A minibinder for a pentapeptide repeat protein

How can a small helical protein hold on to a patch made of loops, where aromatic rings lie among charged side chains and exposed backbone? Covering the rings can be favorable, but any polar group that loses its water needs a new partner. That was the problem posed by a pentapeptide repeat-containing protein from an Armatimonadota bacterium.

The target sequence was: MVMIKIRDRHTGAALDFVNAETLDGTDLRDANLGEADLSGVSLRGTILLRARLVGATLAGADLSGANLCWANLRGADLNGARLANANLYGAILVNANLSGADLRLADLRGSDLTGATLTNALYHHSTAWPDGFNPEMRGLQRHTFHEGTTSAGDDGPGEAAGSAWEH

The starting binder, 65 residues in three helices, was: MERSFAYENAAFVRAFQRYVRNNPEEAEETLESFEEMVEEIEDEEERESYAKSLEAMREAYKRLR

Folding the sequences together gives this model.
Amino acid sequence: MVMIKIRDRHTGAALDFVNAETLDGTDLRDANLGEADLSGVSLRGTILLRARLVGATLAGADLSGANLCWANLRGADLNGARLANANLYGAILVNANLSGADLRLADLRGSDLTGATLTNALYHHSTAWPDGFNPEMRGLQRHTFHEGTTSAGDDGPGEAAGSAWEH
Amino acid sequence: MERSFAYENAAFVRAFQRYVRNNPEEAEETLESFEEMVEEIEDEEERESYAKSLEAMREAYKRLR
Repeated sequence: MVMIKIRDRHTGAALDFVNAETLDGTDLRDANLGEADLSGVSLRGTILLRARLVGATLAGADLSGANLCWANLRGADLNGARLANANLYGAILVNANLSGADLRLADLRGSDLTGATLTNALYHHSTAWPDGFNPEMRGLQRHTFHEGTTSAGDDGPGEAAGSAWEH
Repeated sequence: MERSFAYENAAFVRAFQRYVRNNPEEAEETLESFEEMVEEIEDEEERESYAKSLEAMREAYKRLR
């Protein structure tokens, strides 16, 4: 039997136990993970639908392809997190730190980015933003693959960014 | 500082309406999760702004039945 302990970032106290060898692909929907220390953790494809992650640290975590739809990430630290192709549809990111995060192909439609820090976060044409959000005005880095070279998919799948997720 | 704009709130509610139309089985839990989040907001102005969004989301949910 293999258990993963998820701990409070301030106290080290156990917040949750997951009976798995990895958190990748696990179902943590509705999980109560406020103030959790998940820094550097692999969470690829993890289901975090409606998870409560208020004040958690996910700095450097790999959330590629994770489902964070409607998750509460208020005040969360996502510095340098990998969120490529993550579903953040409707996520609450108020005052979250997304500095340096990789948001290519991420779906942020309907999310609340009020007060979020997005300095040097990576995005490209396929990243889907909330209505009225302009990434060029917020200090993000637009990524185009291998400028000056021929590459398939260098502009992404057209204007329907984040299109892999149905909502 | 930061404030909730009417436009931003309307976009959030439209995103919820689209979501529940395509995911009706997730609607109740999503609404309940949002309600719990709103009750935990300490800033009164922010809480009131989200409470207006919650009211609109509940109305949209009632129409789906």

Every structure here was computed, and each mutation's effect was inferred from those predictions rather than measured. At the start, the binder's first helix lay against the target's Trp70, Tyr89 and Asp131, the second met target arginines, and the third reached target Arg74 and Asp112. Each design was made from the running best and compared with it.

The sequence containing p.Arg47Lys was predicted to bind with about unchanged tightness. Neither side chain at this third-helix position made steady contact with the target, and the charge was conserved. The starting design remained the running best.

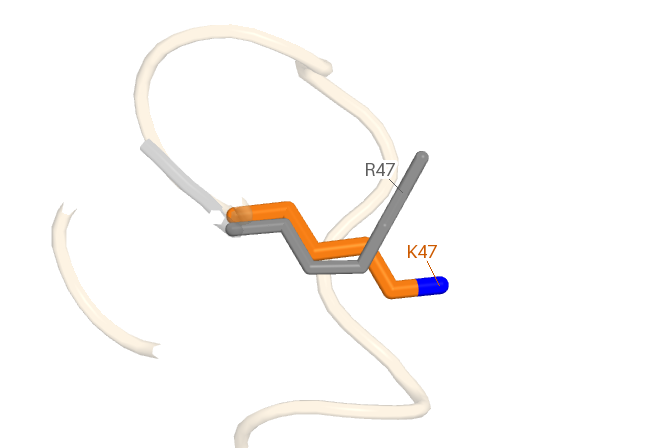
The site of p.Arg47Lys, with no target residue near enough to draw; close-ups show old side chains in gray, new ones in orange and target residues in blue. Dashes in these pictures mark polar contacts in a single prediction; the text follows the consensus of the predictions, so the two can differ.

Relative to the running best, p.Phe12Lys + p.Glu29Lys was predicted to bind better, and it was carried forward. In the first helix, Phe12 had rested on target Trp70, Ile92 and Gly110. Lys12 still touched the tryptophan and hydrogen-bonded to the backbone of target Gly90 and Gly110, plausibly offering its amine to carbonyls that a phenyl ring cannot satisfy. Binder residue 29 stayed against target Arg50. The pose also shifted, so neither mutation could claim the gain alone.

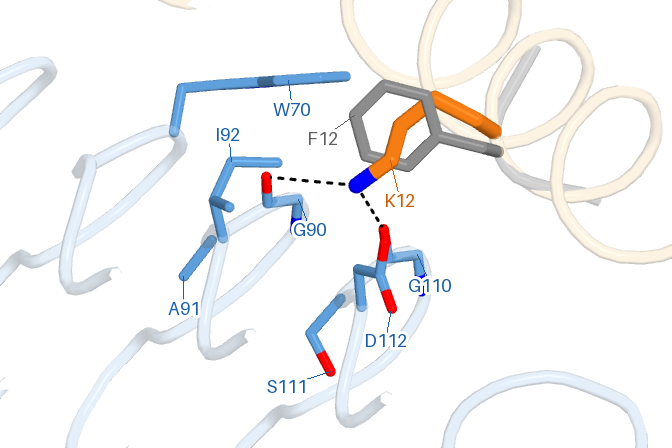
The site of p.Phe12Lys, with target Trp70, Gly90, Ile92 and Gly110.

Introduced into this binder, p.Arg3Ser + p.Lys12Tyr + p.Thr30Val was a large predicted setback, and the complex could not be placed reliably. Binder Arg3 had made no lasting contact, but the other mutations removed the lysine's amine and changed a residue lying on target Trp70. Either might have mattered.

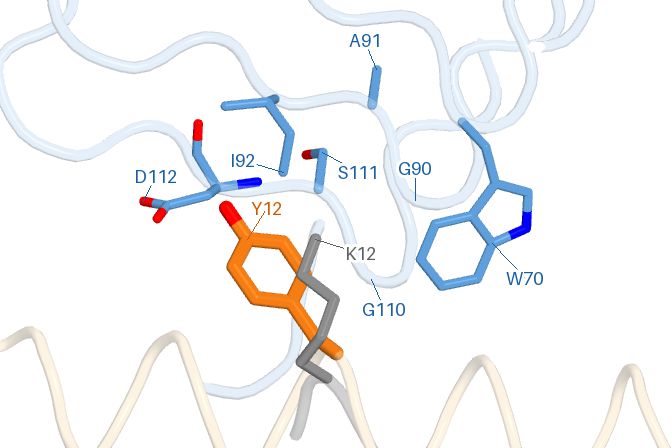
The p.Lys12Tyr variant laid onto the earlier pose, with target Trp70, Gly90 and Gly110.

When p.Arg3Gln + p.Glu26Tyr went into the binder, predicted affinity fell sharply, leaving no trustworthy arrangement. In the second helix, Glu26 had formed salt bridges with target Arg29 and Arg50. A neutral tyrosine cannot replace those, which made it the likelier cause.

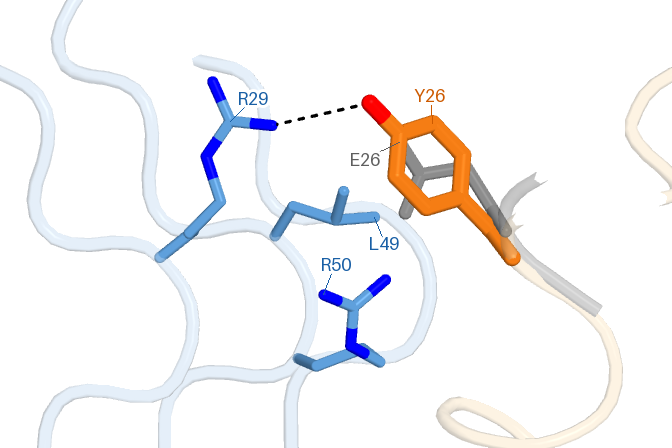
The site of p.Glu26Tyr, with target Arg29, Leu49 and Arg50.

The sequence containing p.Ala15Arg + p.Tyr19Leu + p.Tyr50Met was predicted to bind far more loosely, with its position uncertain. Binder Ala15 had sat against target Tyr89, binder Tyr19 had covered target Cys69, Trp70 and Tyr89, and binder Tyr50 had hydrogen-bonded to target Asp112. Crowding, lost ring contact and a missing hydroxyl were all possible explanations.

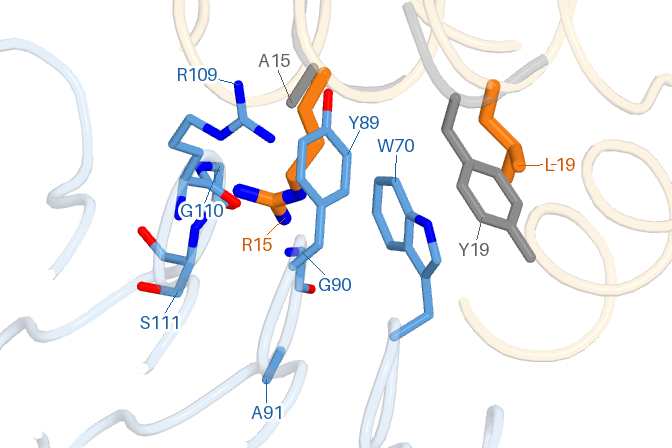
The p.Ala15Arg + p.Tyr19Leu mutations laid onto the earlier pose, with target Trp70, Tyr89 and Arg109.

Relative to the running best, p.Ala11Leu + p.Ala15Pro + p.Arg18Asp was expected to bind far worse. Along the first helix, Leu11 reached target Asp112 and Pro15 kept the backbone hydrogen bond to target Tyr89, but Asp18 only grazed that tyrosine, where Arg18 had hydrogen-bonded. Binder Arg14 also lost its salt bridge to target Asp131. Proline may have strained the helix, though it was not tested separately.

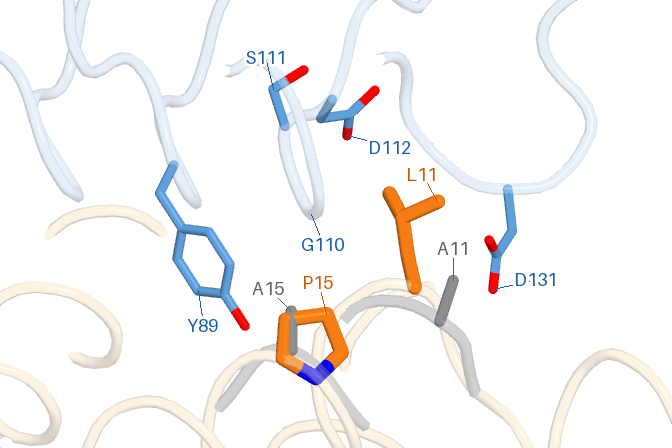
The sites of p.Ala15Pro + p.Ala11Leu, with target Tyr89, Gly110, Asp112 and Asp131.

Introduced alone, p.Tyr19Asp was a severe setback for predicted binding, and no dependable complex emerged. A broad ring lying on target Cys69, Trp70 and Tyr89 had become a short carboxylate, presumably too small to cover them and costly to take out of water.

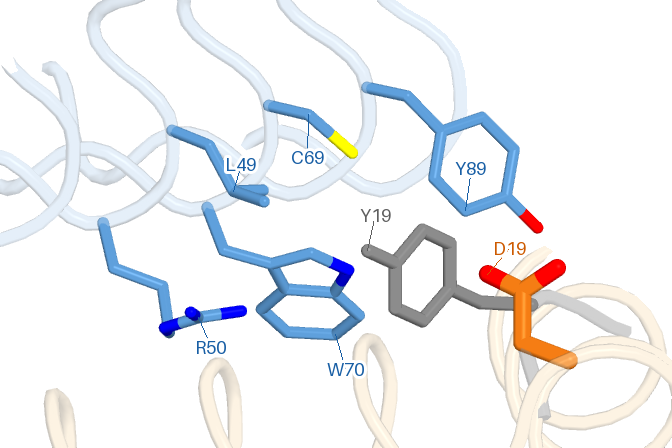
The p.Tyr19Asp variant laid onto the earlier pose, with target Cys69, Trp70 and Tyr89.

With p.Met1Leu + p.Arg14Gln + p.Glu46Lys, predicted affinity fell. Binder residue 1 stayed clear of the target. Binder Gln14 only brushed target Asp131, giving up the arginine's salt bridge. In the third helix, Lys46 traded a salt bridge with target Arg74 for one with Asp112, plus a hydrogen bond to Thr114. The new pairing apparently did not repay the losses.

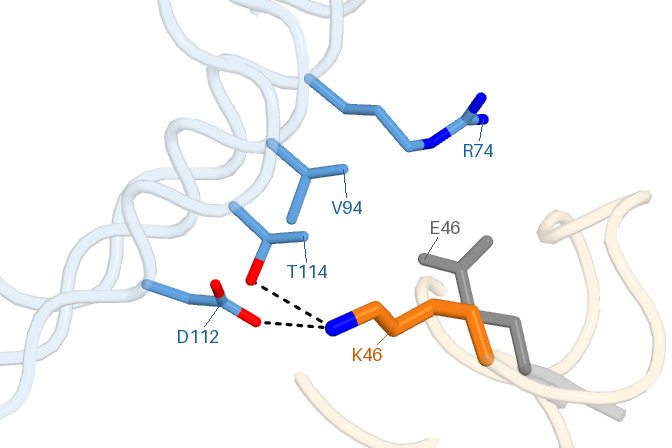
The site of p.Glu46Lys, with target Arg74, Asp112 and Thr114.

The sequence containing p.Glu8Ile + p.Lys29Arg + p.Glu36Trp was predicted to bind more tightly and became the running best. Binder Ile8 removed a negative charge near target Asp112. The binder's new Arg29 formed a salt bridge with target Asp30, although it lay near the positive target Arg50. Binder Trp36 made no steady contact. Relieved repulsion and the added ion pair could both have helped.

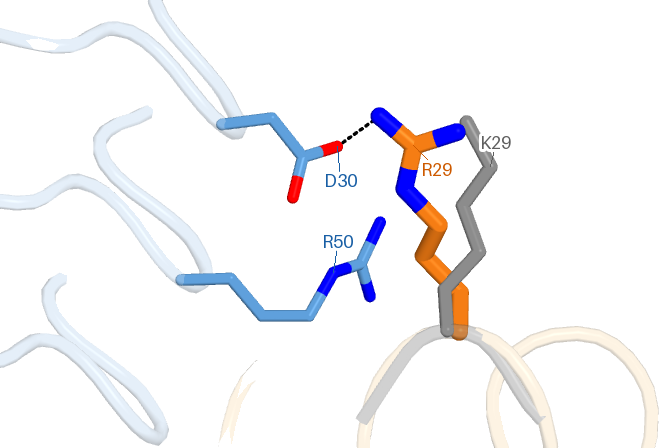
The site of p.Lys29Arg, with target Asp30 and Arg50.

Relative to that design, p.Lys12Arg + p.Phe16Leu + p.Met57Asp was predicted to bind far worse. Binder Arg12 kept the backbone hydrogen bonds but left target Trp70. Binder Leu16 still touched that ring, while binder Asp57 lost the methionine's contact with it. Together they may have left the tryptophan poorly covered.

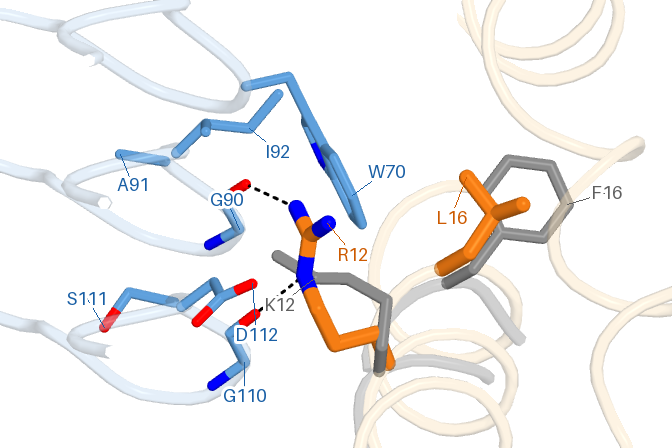
The sites of p.Lys12Arg + p.Phe16Leu, with target Trp70, Gly90 and Gly110.

Introduced by itself, p.Phe16Leu was a large predicted setback. The first-helix leucine still met target Trp70, but binder Met57 no longer did. Being hydrophobic was evidently insufficient; phenylalanine's flat face may have fitted the indole better and supported its neighbors.

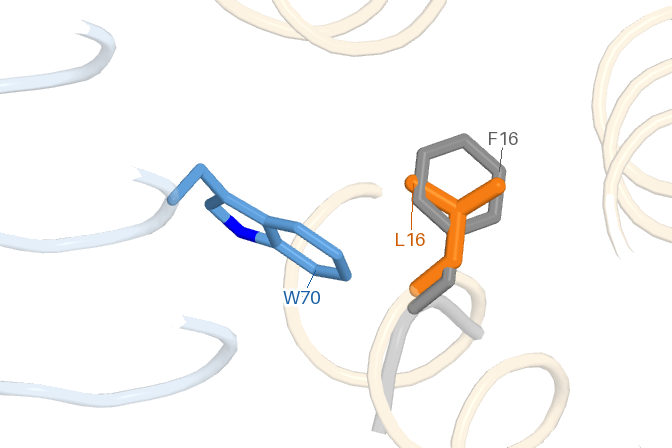
The site of p.Phe16Leu, with target Trp70.

When p.Ala11Leu went in alone, predicted affinity rose, and the mutation was kept. Binder Ala11 had touched target Asp131, whereas leucine reached target Gly110 and Pro130, probably filling space that a methyl group could not. Binder Tyr7 also gained a hydrogen bond to the backbone of target Asp131. This suggested that the leucine's earlier companions had caused that design's decline.

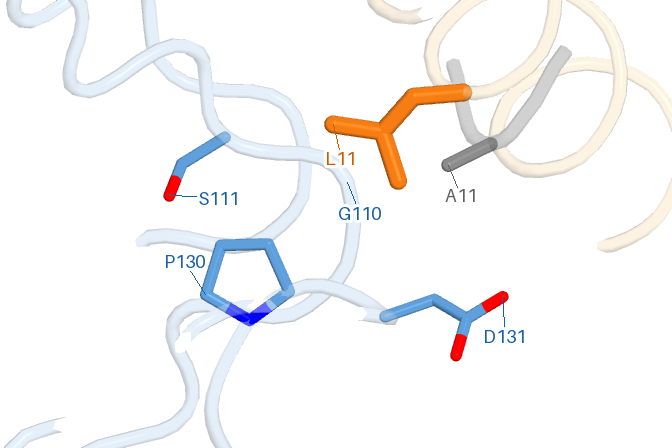
The site of p.Ala11Leu, with target Gly110, Pro130 and Asp131.

On this new background, the sequence containing p.Phe16Leu was predicted to bind far more loosely. Contact with target Trp70 persisted, but binder Tyr7 lost its new hydrogen bond and binder Leu11 left target Gly110, as though the smaller residue had unsettled the first helix.

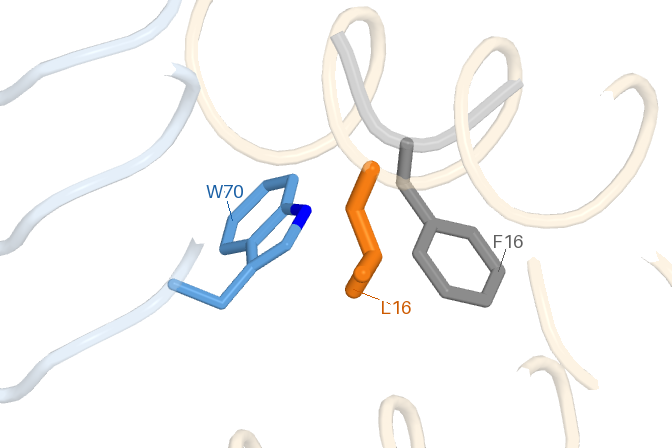
The site of p.Phe16Leu in the Leu11 binder, with target Trp70.

Relative to the running best, p.Phe5Ala + p.Ser33Ala + p.Arg65Gln was expected to bind about the same and was not kept. Binder residues 5 and 65 made no steady contact. In the second helix, alanine leaned on target Arg50 as serine had, so the hydroxyl seemed dispensable.

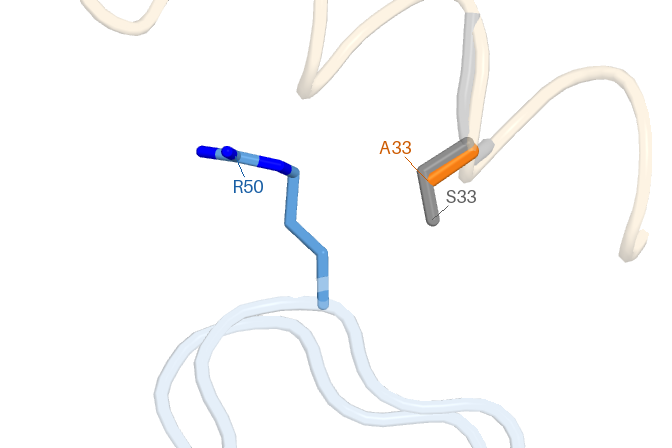
The site of p.Ser33Ala, with target Arg50.

Introduced together, p.Glu2Ser + p.Thr30Ile were a predicted setback. Binder residue 2 remained out of contact. Binder Ile30 still touched target Trp70 but lacked threonine's hydrogen bond to target Arg50, a plausible cost. Binder Leu11 also slipped off target Gly110 and Pro130.

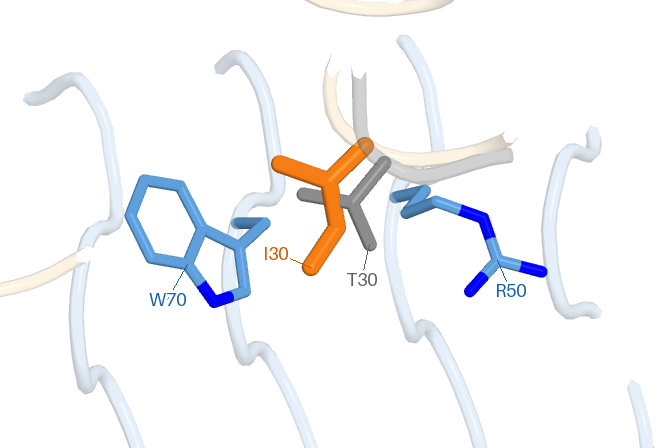
The site of p.Thr30Ile, with target Arg50 and Trp70.

When p.Arg14Lys went into the binder, predicted affinity held, and the running best stood. Lysine preserved the salt bridge with target Asp131, suggesting that either positive group would serve.

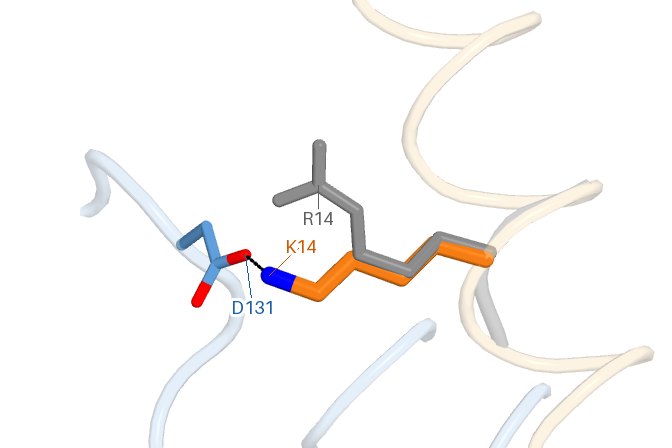
The site of p.Arg14Lys, with target Asp131.

The sequence containing p.Thr30Ile + p.Arg47Lys was predicted to bind far more loosely. Binder Ile30 touched target Arg50 and Trp70 without the hydrogen bond, Leu11 shifted again, and binder Arg14 lost its salt bridge. Since p.Arg47Lys had earlier been neutral, suspicion fell on isoleucine, though the contacts did not clearly explain the larger drop.

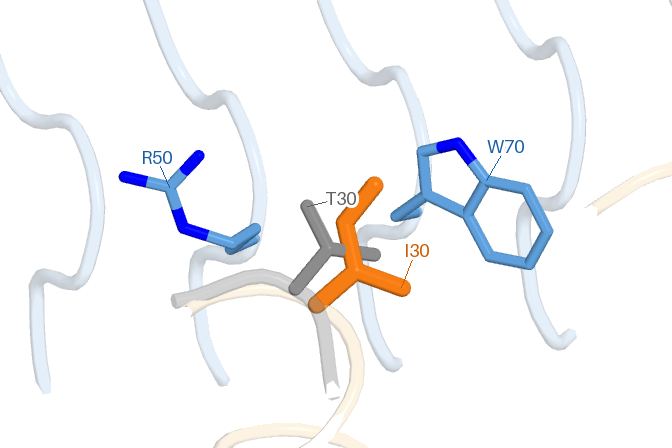
The site of p.Thr30Ile in the Lys47 variant, with target Arg50 and Trp70.

Relative to the running best, p.Thr30Leu + p.Glu46Trp + p.Tyr50Asp was predicted to bind far worse, and its placement was unreliable. It removed the binder groups that had paired with target Arg50, Arg74 and Asp112. Binder Asp50 might also have repelled Asp112 while uncovering target Ile92.

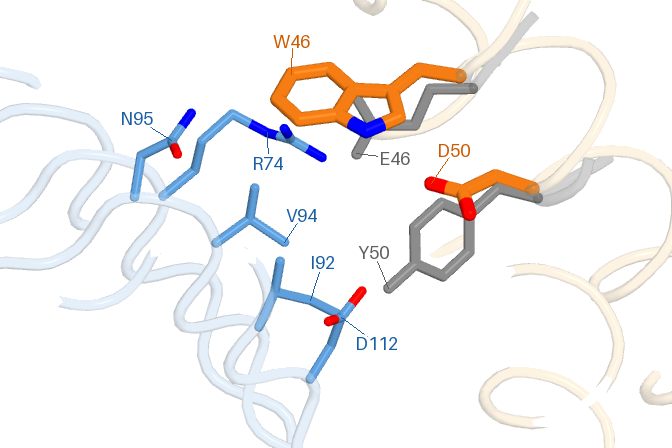
The p.Glu46Trp + p.Tyr50Asp mutations laid onto the earlier pose, with target Arg74, Ile92 and Asp112.

Introduced into this binder, p.Phe16Leu + p.Thr30Ile + p.Glu39Asp was a large predicted setback. Binder Leu16 now scarcely reached target Trp70, binder Ile30 lacked the hydrogen bond to target Arg50, and binder residue 39 made no steady contact. The leucine alone had been enough for such a fall.

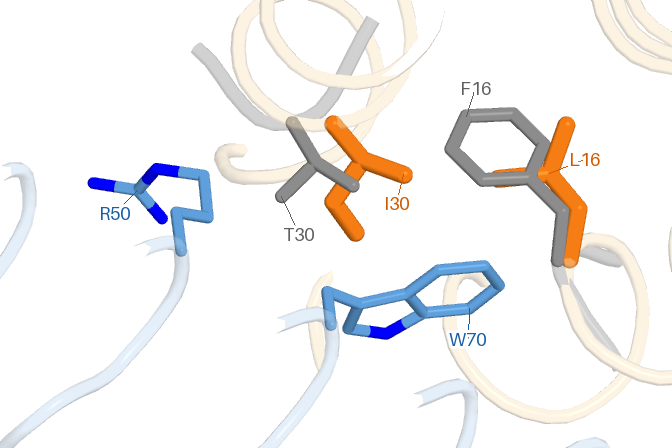
The sites of p.Thr30Ile + p.Phe16Leu, with target Arg50 and Trp70.

The best design overall differed from the start by p.Glu8Ile + p.Ala11Leu + p.Phe12Lys + p.Glu29Arg + p.Glu36Trp. It was predicted to bind far better, with a confidently modelled interface.

Its sequence was: MERSFAYINALKVRAFQRYVRNNPEEAERTLESFEWMVEEIEDEEERESYAKSLEAMREAYKRLR

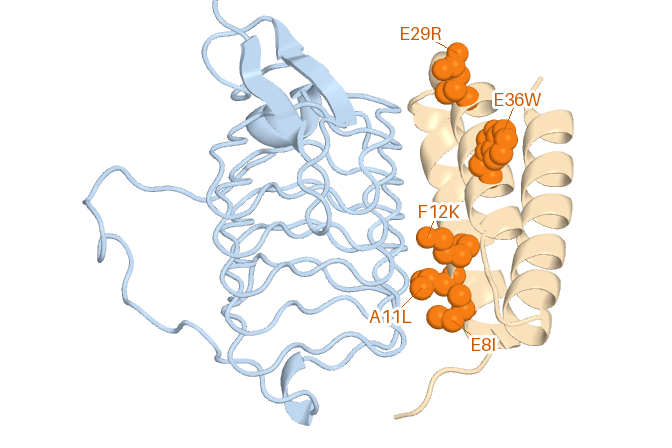
The final complex, with the target pale blue, the binder pale orange and side chains that differ from the start as orange spheres.

So what did this target want? The predictions favored aromatic cover for its Trp70 and Tyr89, supplied by binder Phe16 and Tyr19, and a leucine at binder position 11 against target Gly110 and Pro130. Single mutations supported those three choices. With less certainty, they favored binder Lys12 facing the glycine backbones, a small residue at 15, and Thr30, whose hydroxyl could reach target Arg50.

Around that center, the predictions favored complementary charges: binder Glu26 for target Arg29 and Arg50, binder Arg29 for target Asp30, binder Glu46 for target Arg74, and arginine or lysine at binder 14 for target Asp131. Near target Asp112, they favored neutral residues, binder Ile8 and Tyr50. They argued against leucine at binder 16, aspartate at 19 and, more tentatively, purely hydrophobic residues at 30, proline at 15 or the loss of those salt bridges.